# Antibody Fv designs against the YjcQ protein

Target, YjcQ protein (residues cited without a prefix): MAQNDYFVIVYQVLKYLYECLKKGEKPEACYLTASAYNIPENYWQYIILSLITEEYVKGIAVNHTKDGVLLGDLPDAIITPKGISYLFENSLIEKAKRTLKDVKEMVPFV

Starting Fv (heavy chain H:, light chain L:, each numbered sequentially): VH: QVQLQESGPGLVKPSQTLSLTCSFSGFSVSSSSFSVGWIRQPSGKGLEWLAHIWAKGSTDYNPSLKSRLTISKDTSKNQVSLKITSVTAADTAVYFCARSIGFLPIFTSWGQGTLVTVSS VL: DIQMTQSTSSLSASVGDRVTITCRASQSINLELNWYQQKPGKAVKLLIYWADLLESGVPSRFSGSGSGTDYTLTISSLQQEDFATYFCQQSLDFSVTFGQGTKLEIK

Computed backbone of the complex, before any changes:
């Protein structure tokens, strides 16, 4: 599985947040890290910012500084109704699947 | 190569606690990709999911059995354990442990299973 | 709780046949349908995940399809080693559930 693909990670993050919401539990910080998905920190930050910008996730403070963006506590993240709708759209899982299929057909560079 | 091996008591008397262990080779319970579930199969019947433990230790349980189940991991022994309290004949089954992909409950590798019989 | 139903408990077929096994969910499961093969004395094997993605090492004669509540596993040309019991499983909830299985037997 191409764990580092944008749509695969988005699907997993939103699904995890939705399960937390259904259980009435806060997300655990260890599942909301770049290392949980084996990706660089700047790519992880991009993904989280995109979820906030699209209003799929709320509850995380975003502070714009001269040197970049600082994110608040990720365990405060809450999936929104828009995020839930996006999670269950066939388009999201189909995008994740298409990426996995495309990676399988490609010859990886060493 | 990832391999899983169940170990259990074979025979357990009613009302006792059933304890099962899953041992791993080629895979570590300390891995950030570690995720393991327990599934059982009564003779001639279908598969029933029991519990799951995720890489950082959070757990999920079958709601109908939750009050009787405890799943845990032991990093020093590279093992996952399942306990089922107050067993009855209905708990007689083959018990499997299985590894899942990341945070997805899709079981990519299974053990051979261990039969547990609950009988007087 | 999402119930998974395999309406056929047993199928008889011959080597070379095209075989279709069906699975129905009690609600839409958004393509989160996985297929497993079980043979006596062997570890259970994942064949297909997310409805139609073939697991590594699984022969190309296996394929999956479906959406919403209705899903199928197809074996395009049945081989001797394919006689087994097949289970579908939903993974939409972390509280996963399996179909009761479809046993594929030699005719």
């Amino acid at each position: 599985m191409a764990q580092n693909d944008y749509f695969v990670i988005v699907y997993q993050v939103l699904k995890y947040l939705y399960e937390c919401l259904k259980k009435g539990e806060k997300p655990e910080a260890c599942y909301l890290t770049a290392s949980a998905y084996n990706i660089p920190e700047n790519y992880w930050q991009y993904i989280i910012l995109s979820l906030i910008t699209e209003e799929y996730v709320k509850g995380i403070a975003v502070n714009h500084t001269k040197d970049g963006v600082l994110l608040g506590d990720l365990p405060d993240a809450i999936i929104t109704p828009k995020g839930i709708s996006y999670l269950f759209e066939n388009s999201l899982i189909e995008k994740a699947k298409r990426t996995l299929k495309d990676v399988k057909e490609m010859v990886p560079f060493v | 190569q990832v391999q899983l091996q169940e170990s259990g008591p074979g025979l357990v008397k009613p009302s006792q606690t059933l304890s099962l262990t899953c041992s791993f080779s080629g895979f570590s319970v300390s891995s950030s990709s570690f995720s393991v579930g327990w599934i059982r199969q009564p003779s001639g019947k279908g598969l029933e999911w029991l519990a799951h433990i995720w890489a950082k230790g959070s757990t999920d349980y079958n709601p109908s059995l939750k009050s009787r189940l405890t799943i845990s991991k032991d990093t020093s022994k590279n093992q996952v354990s399942l306990k089922i309290t107050s067993v009855t004949a209905a708990d007689t089954a083959v018990y499997f442990c299985a590894r899942s992909i990341g945070f997805l409950p899709i079981f990519t590798s299974w053990g051979q299973g261990t039969l547990v019989t609950v009988s007087s | 709780d999402i119930q998974m139903t395999q309406s056929t408990s047993s199928l008889s077929a011959s080597v070379g046949d095209r075989v279709t096994i069906t699975c129905r969910a009690s609600q839409s499961i958004n393509l989160e349908l996985n297929w497993y093969q079980q043979k006596p004395g062997k570890a259970v094997k994942l064949l297909i995940y997310w409805a139609d993605l073939l697991e590594s090492g699984v022969p190309s004669r296996f394929s999956g399809s479906g959406s919403g509540t209705d899903y199928t596993l197809t074996i395009s040309s049945l081989q001797q080693e394919d006689f087994a019991t097949y289970f579908c499983q939903q993974s939409l909830d972390f509280s996963v559930t399996f179909g009761q299985g479809t046993k594929l037997e030699i005719k």

All structures and binding effects here were computed, and would need confirming by experiment.

## Design 1: H:W54F/H:G57D/H:F107P/L:L53K

In the starting Fv, the first template, H:Trp54 rested against target Tyr31 and H:Gly57 grazed it. H:Phe107 had no stable target contact, while L:Leu53 lay against Lys97 and Leu100. With the four swaps, the Fv was far less likely to bind, by the model. No reliable pose emerged, and no individual swap could be blamed.

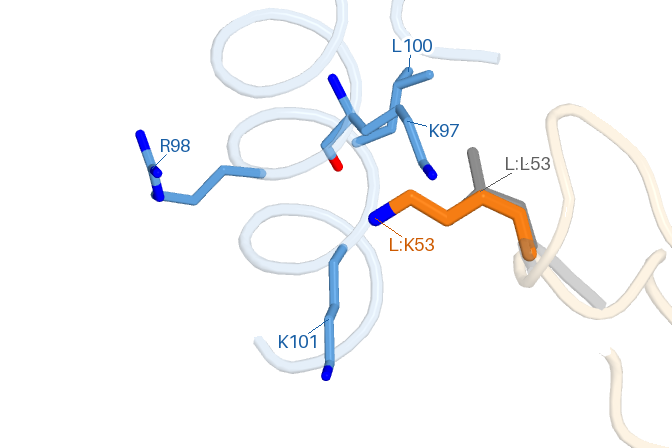
L:L53K overlaid on the template's pose near target Lys97, Arg98, Leu100 and Lys101, with the old side chain gray, the new one orange and the target blue. The close-ups each come from a single predicted structure, whose polar contacts are dashed; a bond that most other predictions lack is treated as absent in the text.

## Design 2: L:D52R

L:Asp52, in CDR-L2, formed a salt bridge with target Lys97. Arginine here underperformed severely in silico, and the complex could not be placed with confidence. Reversing the charge probably turned an attraction to the lysine into repulsion.

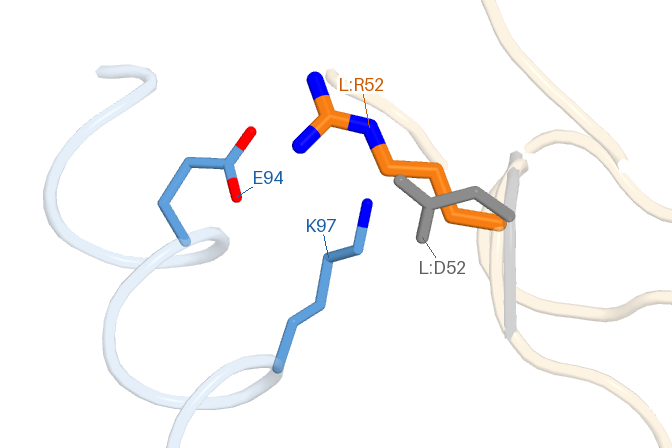
L:D52R overlaid on the template's pose, with target Glu94 and Lys97.

## Design 3: H:K56G

H:Lys56, in CDR-H2, leaned on target Cys30 and Tyr31. Removing its side chain improved the modelled interface, and this design became the template. Glycine only brushed Cys30, but L:Glu32 gained packing against Lys15, and L:Phe94 against Tyr16. Shedding a long side chain may have let the Fv settle more comfortably.

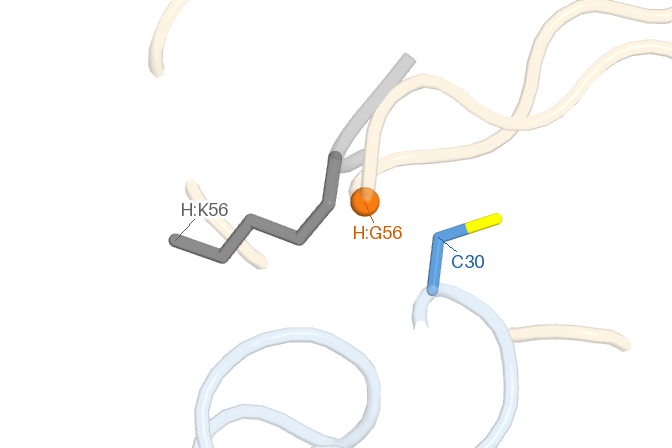
H:K56G beside target Cys30, with the earlier binder overlaid on the variant's pose.

## Design 4: L:N30Y

L:Asn30, in CDR-L1, sat against target Phe88. The swap was expected to reduce affinity and was dropped. Tyrosine still met Phe88, and H:Ser32 reached Ser35, but L:Glu32 lost its packing with Lys15 and L:Trp50 with Leu100. The larger ring possibly nudged neighbouring light-chain residues out of position.

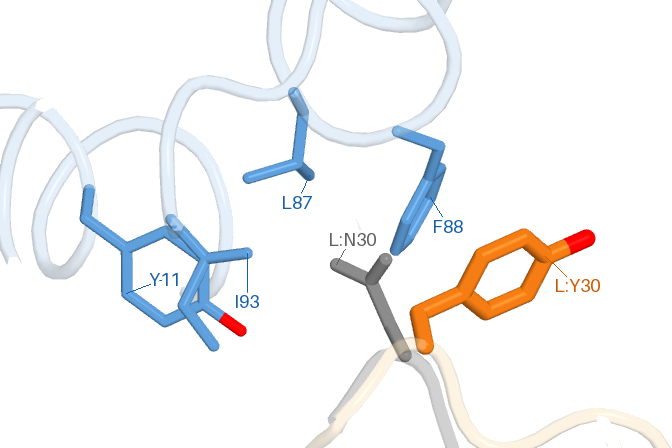
L:N30Y with target Tyr11, Leu87, Phe88 and Ile93.

## Design 5: H:I101F/H:F103L/H:F107Y/L:F94Y

In CDR-H3, H:Ile101 touched target Gln3 and Phe109, while H:Phe107 had no lasting contact. H:Phe103 packed against Tyr31, Ala36 and Tyr37, with a backbone hydrogen bond to Gln12. L:Phe94, in CDR-L3, met Tyr16. The combination outperformed the template in silico, and all four swaps were carried forward.

H:Leu103 kept the backbone bond and nestled among Gln12, Tyr16 and Tyr31. L:Tyr94 covered Lys15, Tyr16 and Glu19, adding a backbone bond to Glu19. H:Phe101 merely skimmed Gln12, and H:Tyr107 remained uninvolved. Elsewhere, backbone bonds formed from H:Phe34 to Tyr31 and from H:Gly56 to Glu28, although L:Glu32 lost its packing with Lys15. The smaller leucine may have allowed a closer heavy-chain fit, but no swap was tested separately.

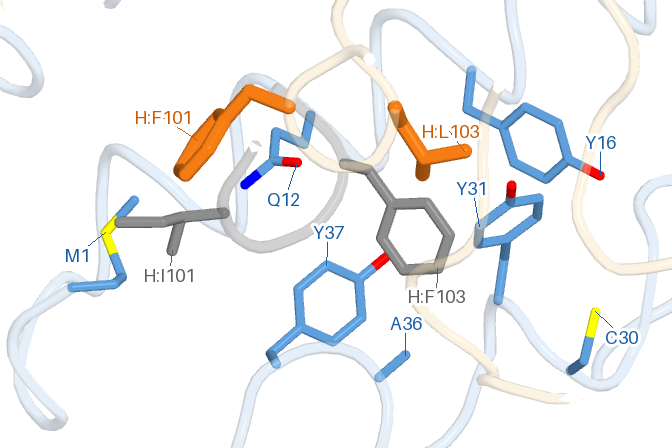
H:F103L and H:I101F with target residues including Gln12, Tyr16, Tyr31, Ala36 and Tyr37.

## Design 6: L:W50Y

L:Trp50, in CDR-L2, spanned target Tyr11, Ile93, Ala96, Lys97 and Leu100, and made a backbone hydrogen bond to Lys97. With tyrosine, the modelled interface deteriorated sharply. The new ring no longer reached Tyr11 or Ala96, and H:Gly57 lost a backbone bond to Glu28. Tryptophan's broad double ring seemed necessary to cover this largely hydrophobic patch.

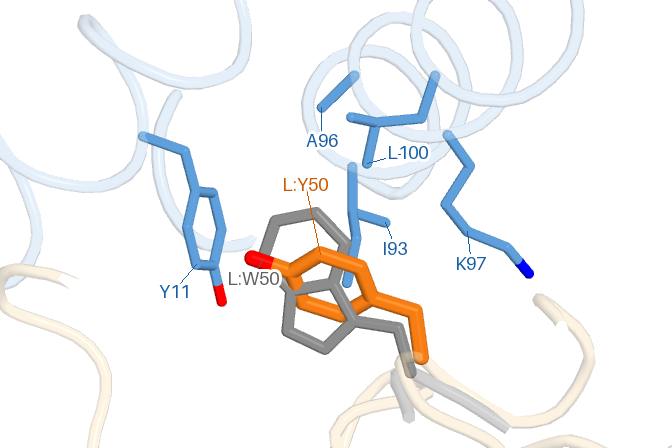
L:W50Y with target Tyr11, Ile93, Ala96, Lys97 and Leu100.

## Design 7: H:S58G

H:Ser58, in CDR-H2, lay against the target's loop residue Glu28 and hydrogen-bonded to it through both backbone and side chain. Glycine performed about equally in silico, so the template kept serine. The backbone bond survived, which apparently sufficed in this setting.

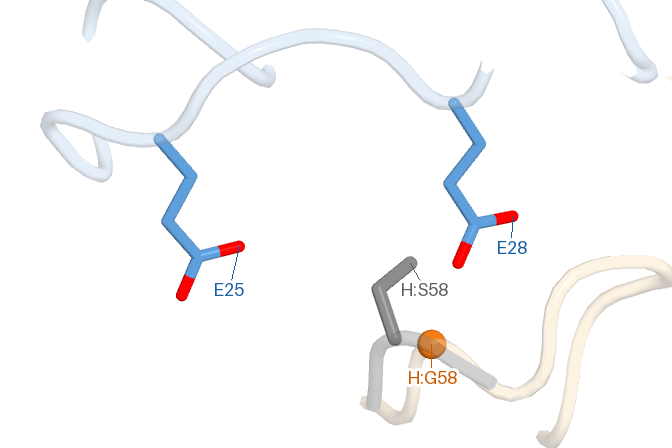
H:S58G with target Glu25 and Glu28.

## Design 8: H:P105I

H:Pro105, in CDR-H3, made only glancing contact with target Lys15. Isoleucine was expected to enhance affinity and joined the template. It had no consistent target contact itself, while L:Asp93 lost both its salt bridge to Lys22 and its unfavourable closeness to Glu19. These contacts did not clearly explain the gain, though replacing a rigid proline may have relaxed the loop.

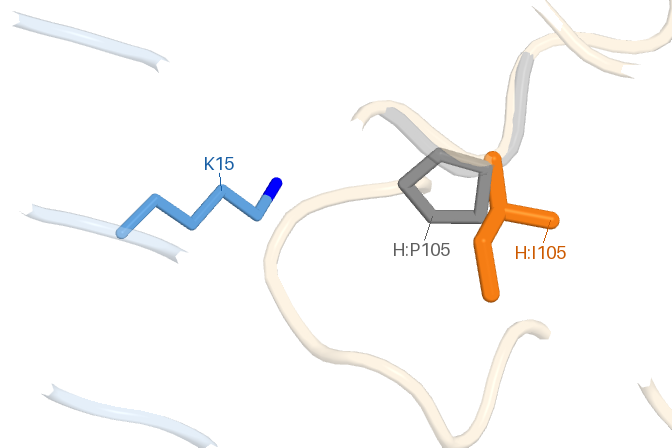
H:P105I with target Lys15.

## Design 9: H:A55S/L:N30F/L:L31E/L:Y94F

H:Ala55 held target Tyr31 through packing and a backbone hydrogen bond. L:Asn30 skirted the surface around Phe88, L:Leu31 rested on Ile93, and L:Tyr94 met Tyr16 and Glu19. By the model, this variant was much less likely to bind.

H:Ser55 scarcely reached Tyr31, and L:Phe94 kept Glu19 but lost Tyr16. L:Phe30 packed against Phe88, while L:Glu31 gave up Ile93 and sat near Glu94. Lost packing and repulsion between the glutamates were both plausible causes, but could not be separated.

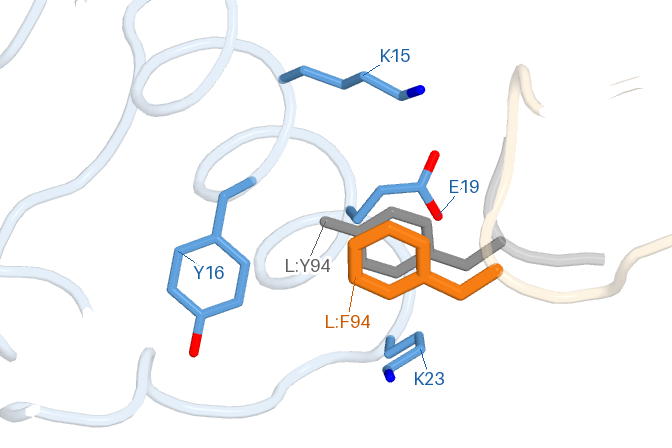
L:Y94F with target Lys15, Tyr16, Glu19 and Lys23.

## Design 10: H:L103N

H:Leu103 was tucked against target Gln12, Tyr16 and Tyr31, with a backbone bond to Gln12. The swap was expected to reduce affinity greatly. Asparagine hydrogen-bonded to the Gln12 backbone and still touched Gln12 and Tyr16, but lost Tyr31. L:Tyr94 also parted from Tyr16, and H:Gly57 from Glu28. A polar amide probably suited this aromatic site poorly, whereas both leucine and the earlier phenylalanine had reached Tyr31.

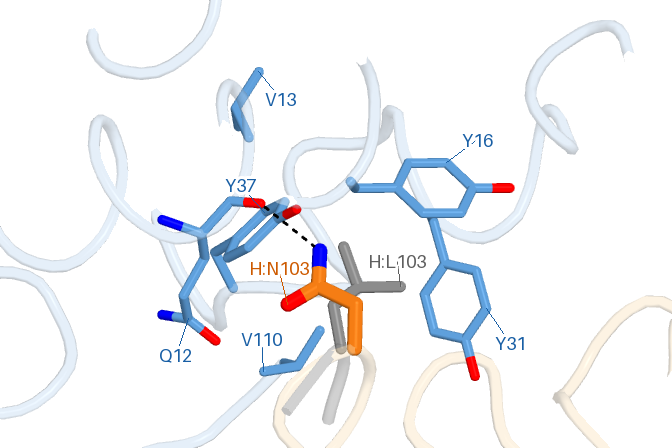
H:L103N with target residues including Gln12, Tyr16, Tyr31 and Tyr37.

## Design 11: L:L31M/L:E32S/L:D52N/L:L53D

L:Leu31 contacted target Ile93, and L:Leu53 lay along Lys97, Leu100 and Lys101. L:Glu32 packed against and hydrogen-bonded to Tyr11 while pairing with Lys15, and L:Asp52 paired with Lys97. In silico, the design underperformed by a wide margin and yielded no trustworthy pose. Neutralising both lysine partners was a likely contributor, though the other swaps may also have mattered.

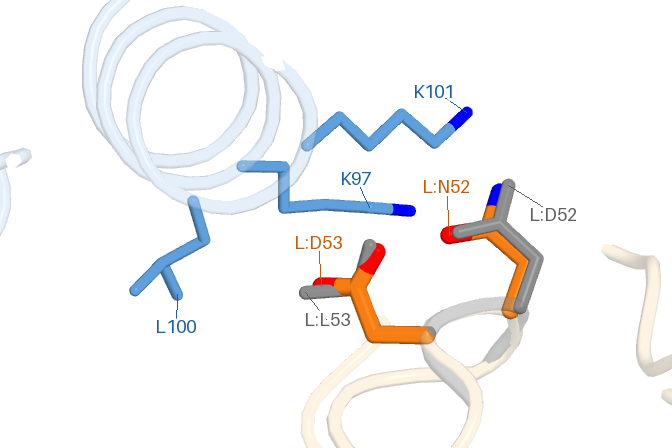
L:L53D and L:D52N overlaid on the template's pose, with target Lys97, Leu100 and Lys101.

## Design 12: H:A55F

H:Ala55, in CDR-H2, touched target Tyr31 and made a backbone bond to it. Expected affinity was essentially unchanged, and alanine stayed. Phenylalanine packed against Tyr31 and Ala36, while H:Ser32 lost Cys30 and Ala36. Backbone bonding to Tyr31 moved from H:Phe34 and H:Ala55 to H:Gly56, H:Gly57 and H:Ser58. The loop appeared to absorb the ring by trading contacts.

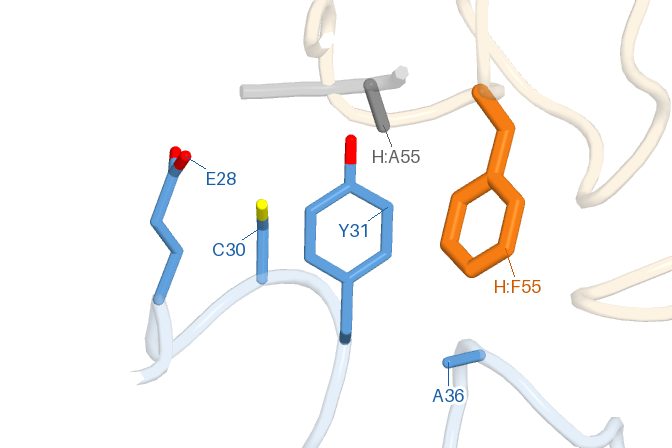
H:A55F with target Glu28, Cys30, Tyr31 and Ala36.

## Design 13: H:W54Y/H:L103E/L:L53Q/L:D93Y

H:Trp54 and H:Leu103 both pressed on target Tyr31, the latter also meeting Gln12 and Tyr16. L:Leu53 covered Lys97, Leu100 and Lys101, and L:Asp93 hovered by Lys15, Glu19 and Lys22. The modelled interface deteriorated drastically, leaving no dependable binding geometry. A charge at H:103 might have been costly, given the asparagine result, but its effect was not isolated.

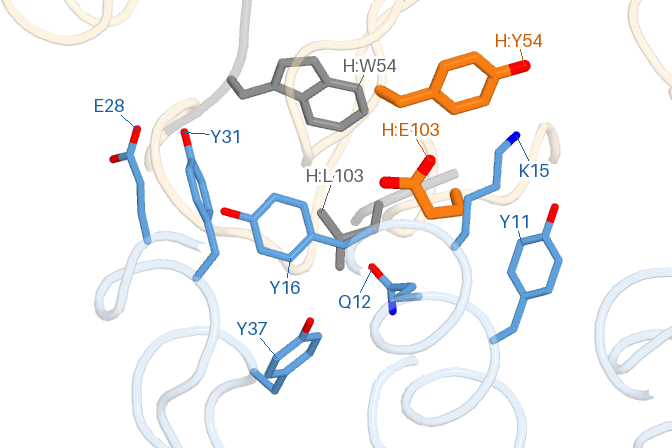
H:L103E and H:W54Y with target residues including Gln12, Tyr16, Glu28 and Tyr31.

## Design 14: H:F34Y/L:E32Q/L:L53F/L:L92I

H:Phe34 made a backbone bond to target Tyr31, and L:Glu32 engaged Tyr11 and Lys15. L:Leu53 lay on the helix bearing Leu100, while L:Leu92 touched Phe88 and made a backbone bond to Lys15. The model rated this Fv far less likely to bind and gave it no convincing pose. Removing the charge opposite Lys15 was one possible cause, and reshaping the packed leucines another.

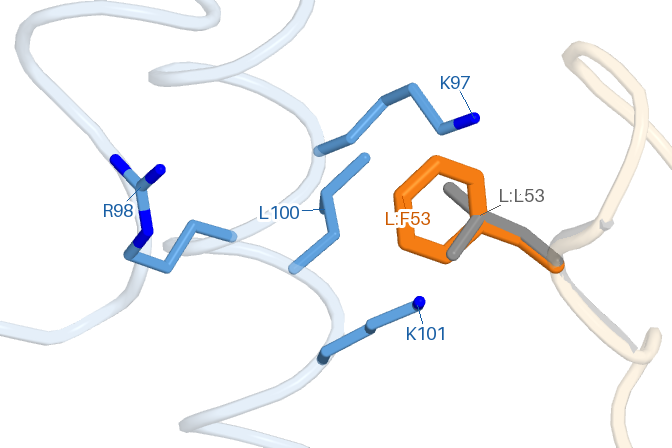
L:L53F overlaid on the template's pose, with target Lys97, Arg98, Leu100 and Lys101.

## Design 15: H:T59Y

H:Thr59, in CDR-H2, only grazed target Lys23. The variant roughly matched the template in silico and was not adopted. Tyrosine's contact with Lys23 was just as marginal, suggesting that this side chain lay at the edge of the interface.

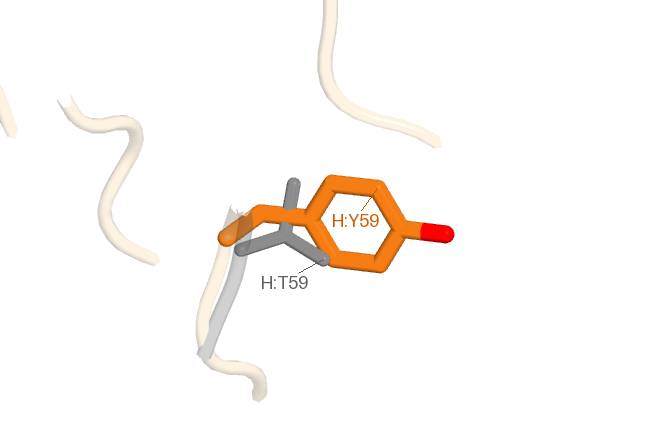
H:T59Y, with no target residue near enough to be drawn.

## Design 16: L:L31T/L:E32D/L:L53N/L:Y94A

L:Leu31 met target Ile93, and L:Glu32 held Tyr11 and Lys15. L:Leu53 lined Lys97, Leu100 and Lys101, while L:Tyr94 rested on Tyr16 and Glu19. A large reduction in affinity was expected, and the pose was uncertain. Each replacement was smaller or more polar, so together they probably stripped away packing. Aspartate preserved the charge at L:32 but may have lacked the reach.

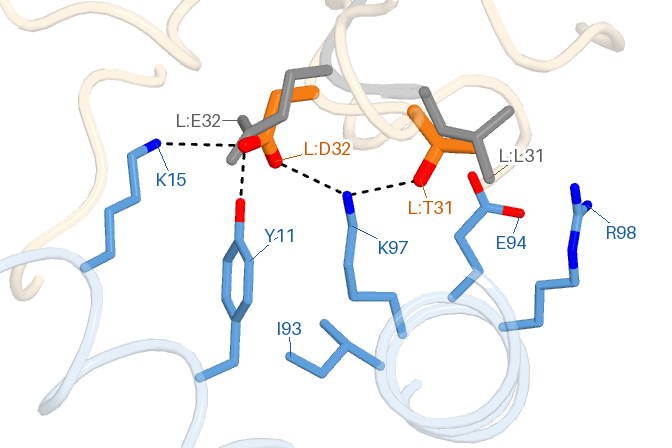
L:E32D and L:L31T with target residues including Tyr11, Lys15, Ile93 and Glu94.

## Design 17: H:S58G

This swap recurred on a template now carrying H:Ile105, where H:Ser58 still bonded to target Glu28 through backbone and side chain. The modelled interface deteriorated markedly. Glycine's backbone bonded to Tyr31 instead, H:Phe34 and H:Ala55 lost their bonds to Tyr31, and H:Ser32 left Cys30. Set beside Design 7, this suggested that the serine's value as an anchor depended on the surrounding sequence.

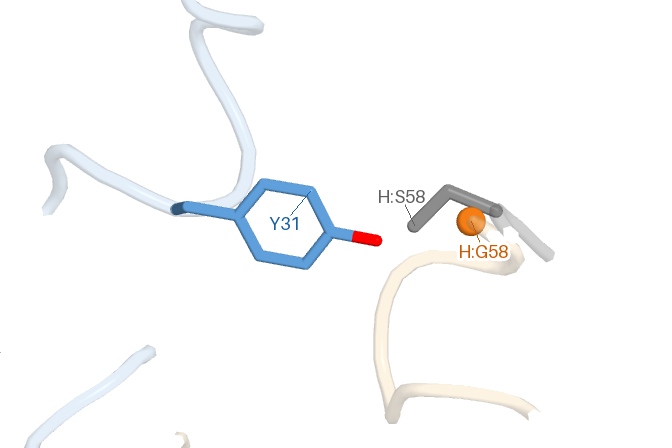
H:S58G beside target Tyr31, with the earlier binder overlaid on the variant's pose.

## Design 18: H:D60Q

H:Asp60, in CDR-H2, formed a salt bridge with target Lys23. Glutamine underperformed heavily in silico. It hardly touched Lys23, and the pose shifted: H:Ser32 exchanged Cys30 and Ala36 for a hydrogen bond to the Ser35 backbone, and H:Phe34 lost its bond to Tyr31. The charge pair had probably helped hold the heavy chain in register.

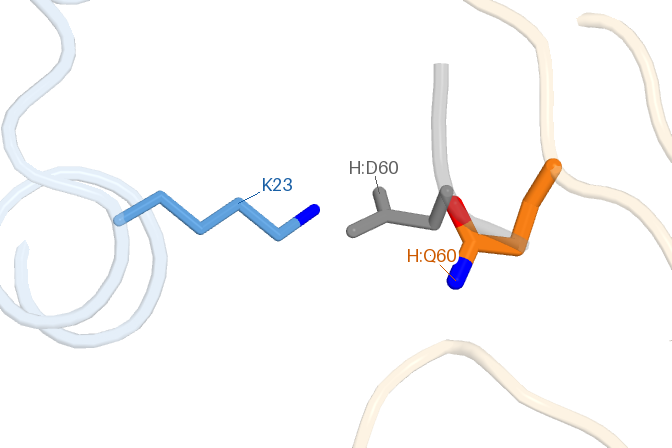
H:D60Q with target Lys23.

## The best design and what the predictions favoured

Design 8 was the best overall and far outperformed the starting Fv in silico, with a confidently modelled interface. It carried H:K56G/H:I101F/H:F103L/H:P105I/H:F107Y/L:F94Y.

Its sequence: VH: QVQLQESGPGLVKPSQTLSLTCSFSGFSVSSSSFSVGWIRQPSGKGLEWLAHIWAGGSTDYNPSLKSRLTISKDTSKNQVSLKITSVTAADTAVYFCARSFGLLIIYTSWGQGTLVTVSS VL: DIQMTQSTSSLSASVGDRVTITCRASQSINLELNWYQQKPGKAVKLLIYWADLLESGVPSRFSGSGSGTDYTLTISSLQQEDFATYFCQQSLDYSVTFGQGTKLEIK

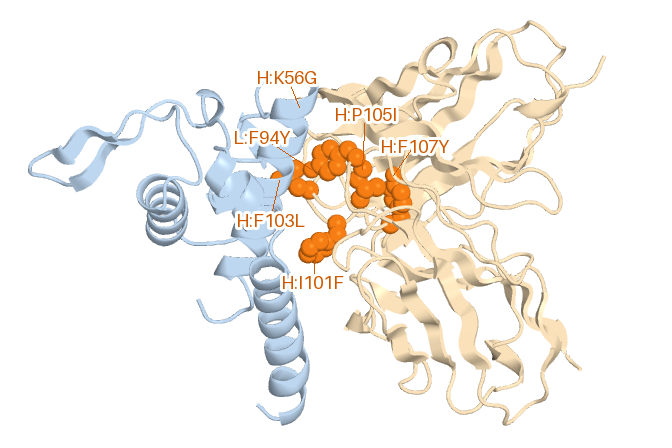
The whole final complex, with the target pale blue, the binder pale orange and side chains that differ from the start as orange spheres.

The predictions favoured acidic side chains facing the target's lysines. Single swaps supported L:Asp52 opposite Lys97 and H:Asp60 opposite Lys23, while the case for L:Glu32 opposite Lys15 rested on contacts and combined swaps.

They also favoured well-fitted hydrophobic surfaces, most clearly the broad ring of L:Trp50 between Tyr11 and the Ile93–Leu100 stretch, and nonpolar H:Leu103 against Tyr16 and Tyr31. H:Trp54, L:Leu31, L:Leu53, L:Leu92 and L:Tyr94 supplied further aromatic or aliphatic packing, though none was tested alone.

In the heavy-chain loops, the model preferred glycine to lysine at H:56 and isoleucine to proline at H:105, despite little side-chain contact. In that background it also preferred serine at H:58, bonded to Glu28. Aromatic rings at H:55 and H:59 were tolerated without benefit.

The changes to avoid, by these predictions, were neutralising or reversing the lysine-paired acids, shrinking L:Trp50, making H:103 polar and adding bulk at L:30.